# Side-chain requirements of an antibody interface with an HMA domain

The site studied here, on an HMA domain-containing protein from Noviherbaspirillum, posed a problem of mixed chemistry. Its helices presented nonpolar side chains among polar ones, while the adjoining loops placed acidic and basic groups close together. An antibody Fv had to cover both surfaces while compensating for the water it displaced from their charges. All structures and binding effects described here, however plausible, were computed and not measured.

Target sequence: MQTETLKINGMSSDACGENVKRALESLDGVASASVSVSCNKAVVQFDEQRLARPQLVAAIKQAGYGVVGVRAIDLSGSGGGSCCGGGCG

Starting Fv: VH: EVKLVESGGDLVKPGGSLKLSCAASGFSFLFDRMSWVRQTPDKRLEWVATIQAILSITYYPDSVKGRFTISRDNAKNTLYLQMSSLKSEDTAMYYCARDMIGPYYAMDYWGQGTTVTVSS VL: DIELTQSPSSLTVTAGEKVTMSCKSSQSLYSSSFKRDYLTWYQQKPGQPPKLLIYWASTRHSGVPDRFTGSGSGRDFTLTISSVQAEDLAVYYCQNEYRNSYTFGAGTKLELK

In silico complex, binder last:
């Protein structure tokens, strides 16, 4: 079980965040997806034996949103602090 | 309510082709993994094909790989099964099912089925 | 590669009796990642499509009566009907998933006297 944090462009409303969450949850092996529209991010727990980060990125892009700076280092469970809002285009 | 309606079943000769359709309503088809499962005359259930949502990745058992193609049209909320090089062992009732993807791996809604008969 | 063996192939019982049927897998169905067994039970009544009863070996699907209980782990699984009712006349199938492939058991037919 692995956790990834993905920074996402283009989410401007809770409806956009829900669509991103559903797209991630539609992937085989996703245990949970937590999407913050205000923080422009998603935190995904998944089975690394069934999928990897490239499929997470591809699913977000296919749903119509961008993924910013693909880095595996943003791992802390508590993001903390205020987050900026994004757009849902 | 969730509704799945299969169509396109017919009598065909060995070596022939047939395209099945499954019209979906009552749920967000775009986000759901879909499968075809067939039931042969001896009442055995056999998984035939799966297509994932979003990335549209497909999976098949060896018995139909290369002969059957699953596809989806999200604008029409329709699932398809293109069958070619049909054999007598492909005779079955074909069900369309909504597939609860991982971590569930279960099919929570099934249509009524459409019958395919392959005989000379 | 996975085989599911259901037993018995058929059962005849009186309404109100407890019924137990078995599904045995050639390999463990346990996922360490999700801590779940990928074993599913379906009910198929005469003239109807299959309906989902139980997933994750023991979790009842929405609307399934409490008399249906799934149990077991690893390779050995059991479906129990605590007090069989007339509407439970059906064939019961187990199913697993392994590497994006699905396998069904041959079914157990439940008949009522």
């Amino acid at each position: 079980m692995q956790t990834e944090t993905l920074k996402i462009n283009g989410m401007s409303s809770d409806a956009c965040g829900e669509n991103v969450k559903r797209a991630l949850e539609s992937l085989d092996g996703v245990a949970s997806a937590s999407v913050s529209v205000s923080c422009n991010k998603a935190v995904v727990q998944f089975d690394e034996q069934r999928l990897a980060r490239p499929q997470l990125v591809a699913a977000i892009k296919q749903a119509g949103y961008g993924v910013v700076g693909v880095r595996a280092i943003d791992l802390s469970g508590s993001g903390g602090g205020s987050c900026c809002g994004g757009g849902c285009g | 309510e969730v509704k799945l309606v299969e169509s396109g079943g017919d009598l065909v000769k060995p070596g022939g082709s047939l395209k099945l359709s499954c019209a979906a309503s009552g749920f967000s088809f775009l986000f759901d993994r879909m499968s075809w499962v067939r039931q042969t005359p001896d009442k055995r259930l056999e998984w035939v094909a799966t297509i994932q949502a979003i990335l549209s990745i497909t999976y098949y058992p060896d018995s139909v790989k290369g002969r059957f193609t699953i596809s989806r049209d999200n604008a029409k909320n329709t699932l398809y099964l293109q069958m070619s090089s049909l054999k007598s062992e492909d005779t079955a009732m074909y069900y369309c099912a909504r597939d609860m993807i991982g971590p569930y791996y279960a099919m929570d809604y099934w249509g009524q089925g459409t019958t395919v008969t392959v005989s000379s | 590669d996975i085989e599911l063996t259901q037993s018995p192939s058929s059962l005849t019982v009186t309404a109100g009796e407890k019924v137990t049927m078995s599904c045995k897998s050639s390999q463990s169905l346990y996922s360490s990642s999700f801590k779940r067994d990928y074993l599913t039970w379906y009910q198929q009544k005469p003239g109807q499509p299959p309906k989902l009863l139980i997933y994750w070996a023991s979790t009842r699907h929405s609307g399934v009566p409490d008399r249906f209980t799934g149990s077991g782990s690893g390779r050995d699984f059991t479906l129990t009907i605590s007090s069989v009712q007339a509407e439970d006349l059906a064939v019961y199938y187990c199913q697993n998933e392994y590497r994006n492939s699905y396998t069904f058991g041959a079914g157990t037919k439940l008949e009522l006297k």

Numbering is sequential along each chain and follows no antibody scheme. Binder residues are marked VH or VL, and unmarked residues belong to the target. Each design was compared with the parent sequence, meaning the best obtained up to that point.

## 1. VH Ile101 to Lys

VH Ile101, in CDR-H3, packed against Ser26, Leu27 and Asp28. With Lys in its place, the binder was predicted to hold the target more firmly, and this design became the parent sequence. The Lys still contacted Ser26 and donated hydrogen bonds to the backbone of Glu25 and Val30. Its flexible amine probably suited the exposed carbonyls there, although hydrogen bonding to Asp28 also shifted from VH Tyr105 to VH Gln52 and Gly102.

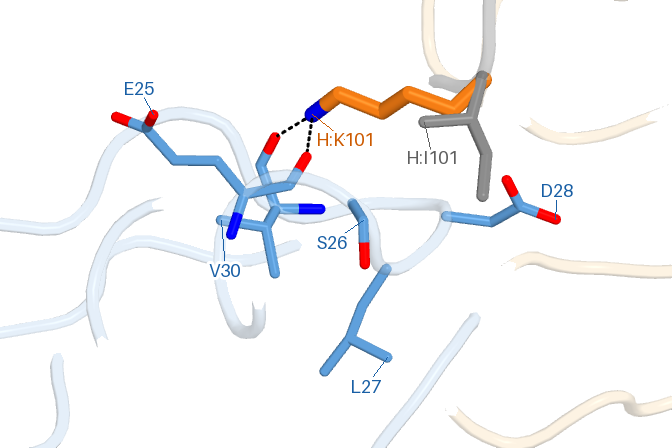
VH Ile101 to Lys beside target Glu25, Ser26, Leu27, Asp28 and Val30, with the old side chain gray, the new one orange and the target blue. Each close-up shows one of several predicted models, with close polar atoms joined by dashes; the text counts only contacts that most of the models share.

## 2. VL Ser33 to Pro

VL Ser33, in CDR-L1, lay against Asp47 and hydrogen-bonded to it. The predicted affinity of the Pro variant came out about even with that of the parent sequence, which was retained. Pro kept the packing but could not donate a hydrogen bond. Either that bond was worth little, or new CDR-H1 contacts with Ser26 and Asp28 offset its loss.

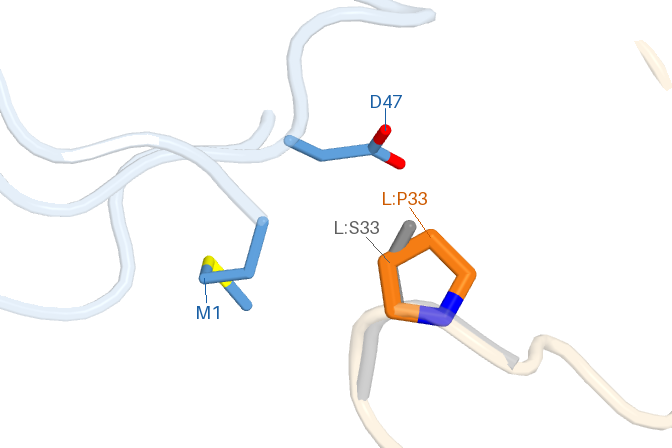
VL Ser33 to Pro, shown with target Met1 and Asp47.

## 3. VH Tyr105 to Asp

VH Tyr105, in CDR-H3, packed against Arg50 and formed a hydrogen bond with it. The Asp variant's modelled grip was far looser, and the mutation was discarded. No reliable binding geometry emerged. Although Asp might have paired with Arg50, it removed an aromatic ring and placed negative charge near Asp28, either of which could explain the loss.

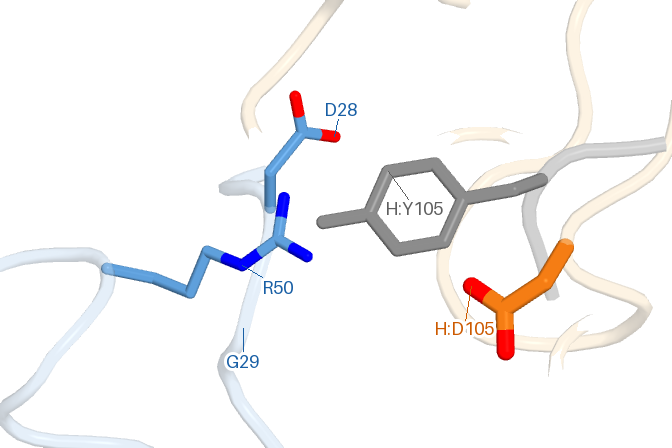
VH Tyr105 to Asp, laid onto the parent's pose, with target Asp28, Gly29 and Arg50.

## 4. VH Leu55 to Phe and Lys101 to Asn; VL Arg36 to Lys and Glu97 to Asp

VH Leu55 rested on Leu27, Gln55, Ala58 and Ala59, while VH Lys101 bonded to the target backbone. VL Glu97 formed a salt bridge with Arg50, and VL Arg36 had no stable contact. Engineered into the parent sequence, these mutations greatly loosened predicted binding and were dropped. The complex could not be modelled with confidence. Phe may have crowded the helical surface, or the shorter Asn and Asp may have missed their partners, but the effects were inseparable.

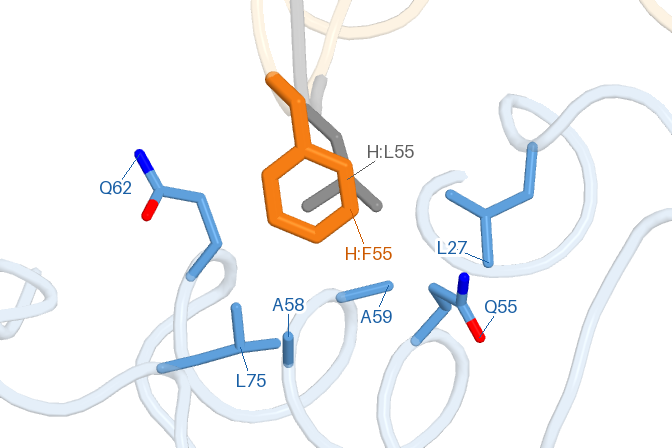
VH Leu55 to Phe among target Leu27, Gln55, Ala58, Ala59 and Gln62.

## 5. VL Ser33 to Asn

VL Ser33 still contacted only Asp47. When it was changed to Asn, predicted binding went up, giving a new parent sequence. Asn preserved the hydrogen bond to Asp47, and also packed on Met1 and bonded to its backbone. The amide apparently bridged groups that the shorter hydroxyl could not span.

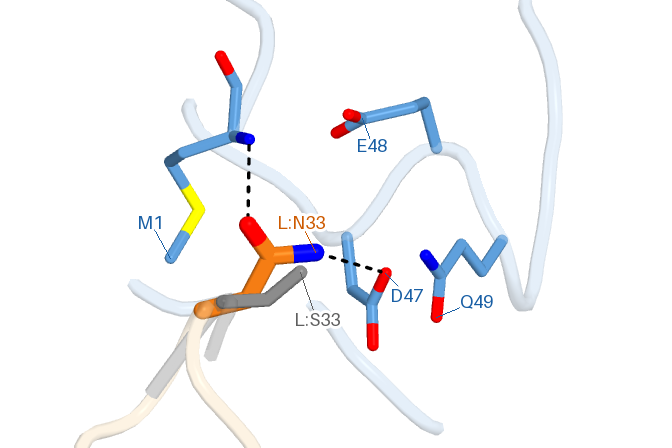
VL Ser33 to Asn, shown with target Met1, Asp47, Glu48 and Gln49.

## 6. VL Arg99 to Leu

VL Arg99, in CDR-L3, only grazed Arg50. Leu was predicted to be strongly detrimental to binding in this parent sequence, which stayed unchanged. Leu packed on Arg50, but hydrogen bonds were lost from VL Asn100 to Arg50, VH Lys101 to Val30 and VH Gly102 to Gly29. The cost may therefore have arisen from disturbance of the surrounding loops.

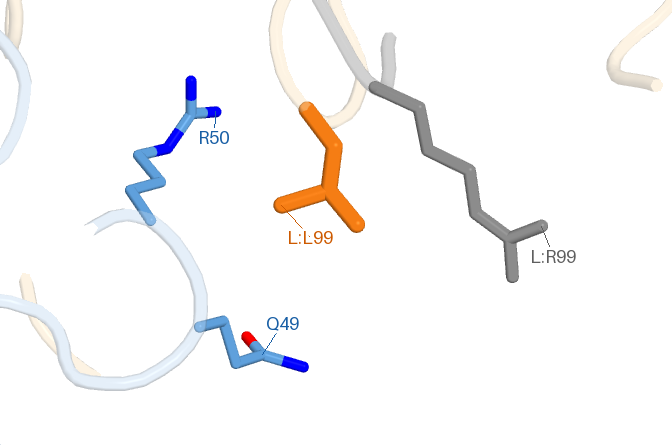
VL Arg99 to Leu beside target Gln49 and Arg50.

## 7. VH Ile54 to Glu, Gly102 to Tyr and Pro103 to Gly; VL Asn33 to Gln

VH Ile54 contacted Ala59 and Gln62, the backbone of VH Gly102 bonded to Asp28 and Gly29, and VH Pro103 brushed Gly29 and Val30. VL Asn33 bridged Met1 and Asp47. With these mutations, the binder was expected to hold the target far less firmly, and none was kept. No dependable model of the complex was obtained. Placing charge on a nonpolar patch and reshaping CDR-H3 were both plausible, unisolated causes.

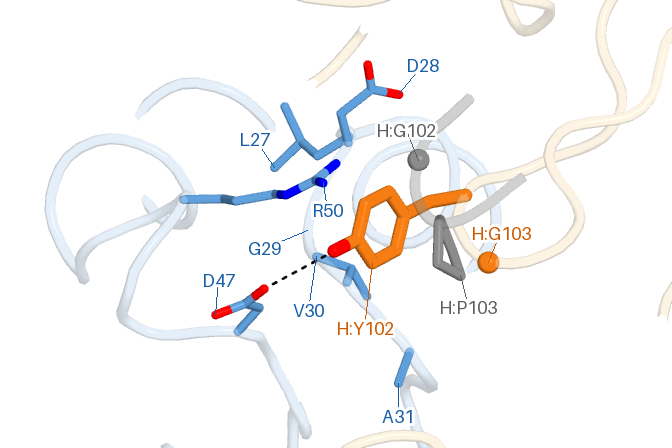
VH Gly102 to Tyr and Pro103 to Gly, shown with target Asp28, Gly29, Val30 and Arg50.

## 8. VH Tyr105 to His; VL Phe34 to Trp, Arg36 to Lys and Arg99 to Leu

VH Tyr105 engaged Arg50, and VL Phe34 covered Met1, Gly29, Ala31 and Asp47. VL Arg99 touched Arg50 lightly, while VL Arg36 had no consistent partner. The computed affinity of this variant came out ahead, and it became the parent sequence.

VH His105 hydrogen-bonded to both Asp28 and Arg50, and VL Trp34 added a hydrogen bond to Asp47 while keeping the earlier packing. VL Asn33 reached Glu48, VL Lys36 remained unengaged, and VH Lys101 lost its bonds to the target backbone. Rings bearing polar nitrogens plausibly suited these charged loops, but no single mutation could be credited. VL Leu99, unfavorable alone in design 6, now packed on Gln49, suggesting that its effect depended on its neighbors or was outweighed.

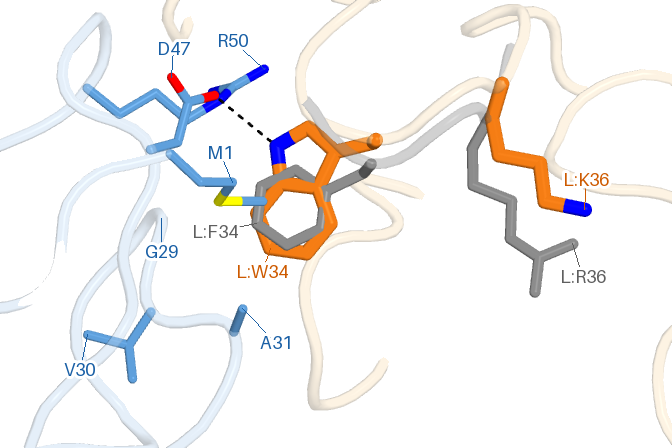
VL Phe34 to Trp and Arg36 to Lys, shown with target Met1, Gly29, Ala31 and Asp47.

## 9. VH Phe31 to Asn

VH Phe31, in CDR-H1, lay across Arg22 and Ser26. The Asn variant's predicted grip was looser, so Phe was retained. Asn made no lasting contact, and the hydrogen bond from VH Ser28 to Arg22 also disappeared. The broad ring had probably helped to seat this loop on the helix.

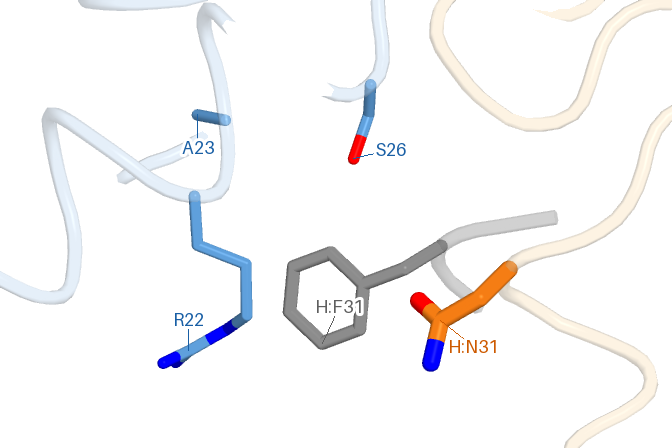
VH Phe31 to Asn beside target Arg22, Ala23 and Ser26.

## 10. VL Leu99 to Pro

VL Leu99 packed on Gln49. Introduced into the parent sequence, Pro sharply loosened modelled binding and was rejected. It left Gln49 and scarcely reached Arg50, while VL Asn100 lost its hydrogen bond to Asp28. As in design 6, a change here seemed to displace the neighboring residue, perhaps this time through the constrained Pro backbone.

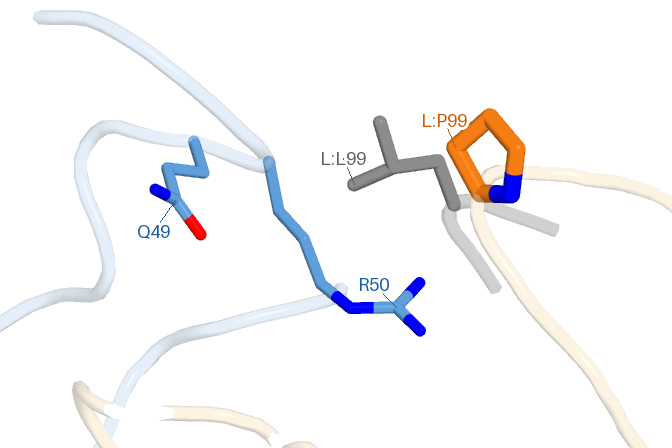
VL Leu99 to Pro, shown with target Gln49 and Arg50.

## 11. VL Glu97 to Val

VL Glu97, in CDR-L3, formed a salt bridge with Arg50. When it was changed to Val, predicted binding fell steeply, and the parent sequence stood. Val made only marginal contact with Arg50, and some VH packing on Ser26 and Asp28 was lost. A short hydrocarbon presumably left the positive charge uncompensated.

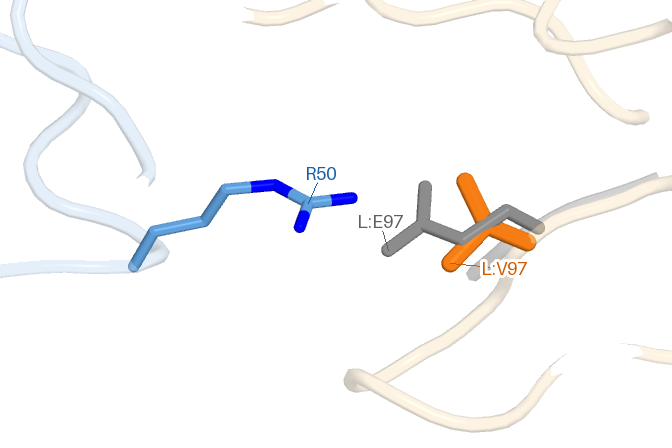
VL Glu97 to Val facing target Arg50.

## 12. VH Asp32 to Tyr, Gln52 to Glu and His105 to Tyr; VL Trp34 to Phe

VH Asp32 had no stable contact, VH Gln52 rested on Asp28, and VH His105 bridged Asp28 and Arg50. VL Trp34 covered the patch around Gly29 and bonded to Asp47. Together, the mutations were predicted to be highly detrimental to binding and were not adopted. VH Tyr105 kept the bridge and VH Tyr32 skimmed Arg22, but VL Phe34 lost the Asp47 hydrogen bond and the Gly29 contact. VH Glu52 brought like charge close to Asp28. These last two mutations were the likelier causes, though neither was isolated here.

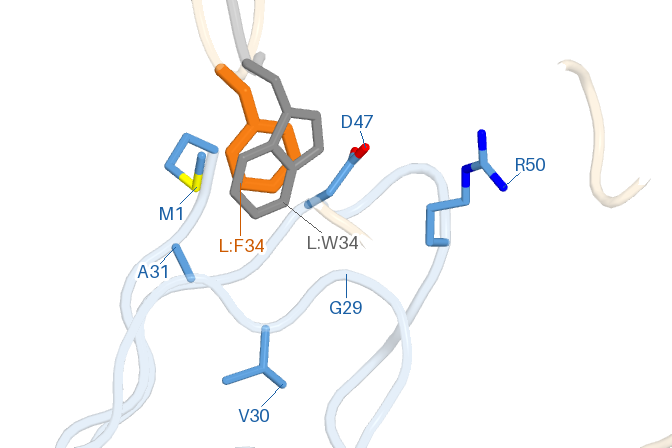
VL Trp34 to Phe, shown with target Met1, Gly29, Ala31 and Asp47.

## 13. VH Gln52 to Glu

VH Gln52, in CDR-H2, packed against Asp28. With Glu alone substituted, the binder was predicted to hold the target less firmly, and Gln was kept. Glu has nearly the same shape, so repulsion from Asp28 was the probable reason. The loss was smaller than in design 12, implying that other mutations had contributed there.

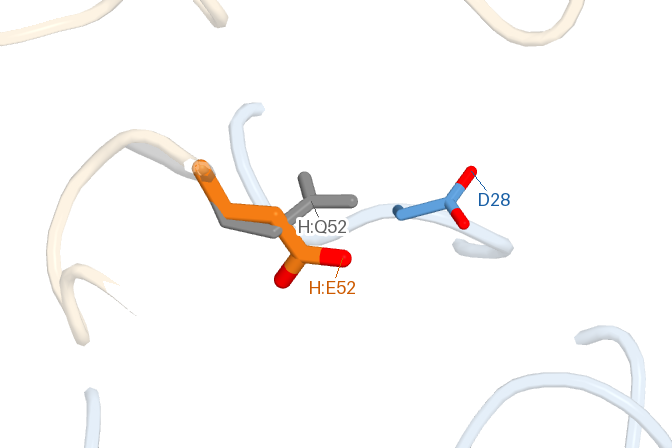
VH Gln52 to Glu beside target Asp28.

## 14. VH Ser28 to Arg, Arg33 to Gly, Ile54 to Gly and Lys101 to Arg

VH Ser28 hydrogen-bonded to Arg22, and VH Arg33 formed a salt bridge with Asp28. VH Ile54 packed on Ala23, Ser26, Leu27 and Ala59, whereas VH Lys101 now only brushed Ser26. The variant's computed affinity came out far behind, and it was set aside. VH Arg101 paired with Asp28, but the glycines gave up the original salt bridge and the helical packing, and VH Arg28 approached the like-charged Arg22. These liabilities apparently outweighed the new ion pair, in unknown proportions.

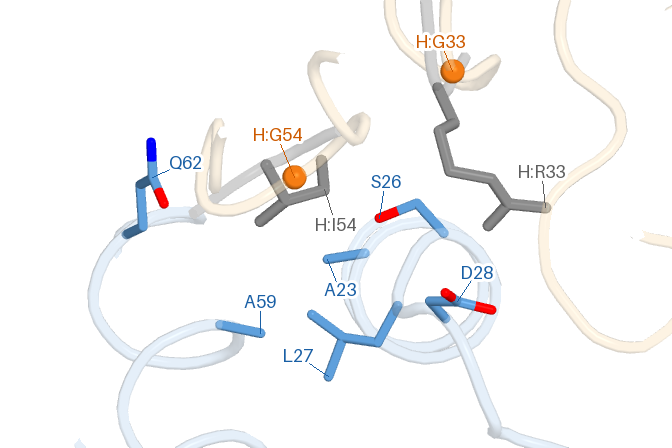
VH Ile54 to Gly and Arg33 to Gly, shown with target Ala23, Ser26, Leu27, Asp28 and Ala59.

## 15. VL Asn33 to Lys

VL Asn33 contacted Met1, Asp47 and Glu48 through hydrogen bonds. The Lys variant's predicted grip was much looser, and Asn was retained. Lys formed salt bridges with Asp47 and Glu48 and bonded to Gln49, but abandoned Met1, while VL Glu97 came close to the like-charged Asp28. The contacts did not fully explain so large a loss, though exposed salt bridges often barely repay their desolvation.

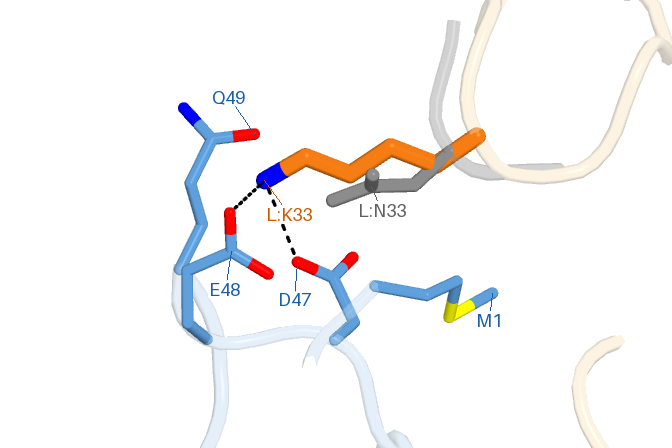
VL Asn33 to Lys among target Met1, Asp47, Glu48 and Gln49.

## Requirements of the site

Design 8 was the best overall, with a confidently modelled interface and predicted binding far above that of the starting Fv. It carried VH Lys101 and His105 together with VL Asn33, Trp34, Lys36 and Leu99.

Final Fv: VH: EVKLVESGGDLVKPGGSLKLSCAASGFSFLFDRMSWVRQTPDKRLEWVATIQAILSITYYPDSVKGRFTISRDNAKNTLYLQMSSLKSEDTAMYYCARDMKGPYHAMDYWGQGTTVTVSS VL: DIELTQSPSSLTVTAGEKVTMSCKSSQSLYSSNWKKDYLTWYQQKPGQPPKLLIYWASTRHSGVPDRFTGSGSGRDFTLTISSVQAEDLAVYYCQNEYLNSYTFGAGTKLELK

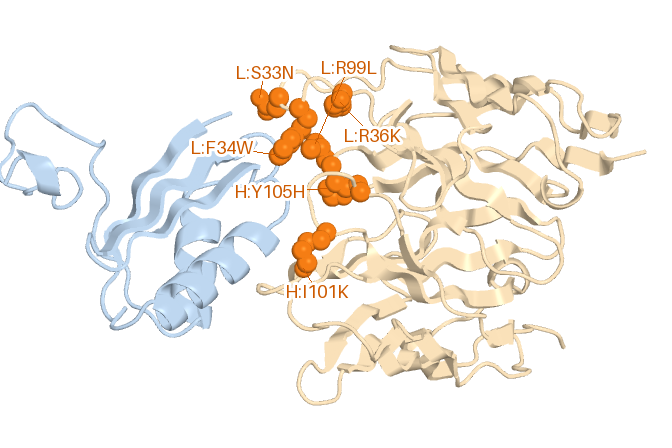
The final complex, with the target pale blue, the binder pale orange and side chains that differ from the start as orange spheres.

On the helical face, the predictions favored an aromatic ring at VH 31 against Arg22 and Ser26. The best design also kept aliphatic VH Ile54 and Leu55 around Leu27 and Ala59, although these were only mutated in combination. Lys was preferred to Ile at VH 101, even though its backbone bonds did not persist.

At the charged loops, the predictions favored Glu at VL 97 opposite Arg50, neutral Gln at VH 52 beside Asp28, and a compact amide at VL 33 between Met1 and Asp47. Less directly, they supported VH Arg33 against Asp28, a hydrogen-bonding ring at VH 105 and Trp at VL 34. They disfavored acidic residues near Asp28, Lys at VL 33, Pro at VL 99, and Leu at VL 99 without its accompanying mutations.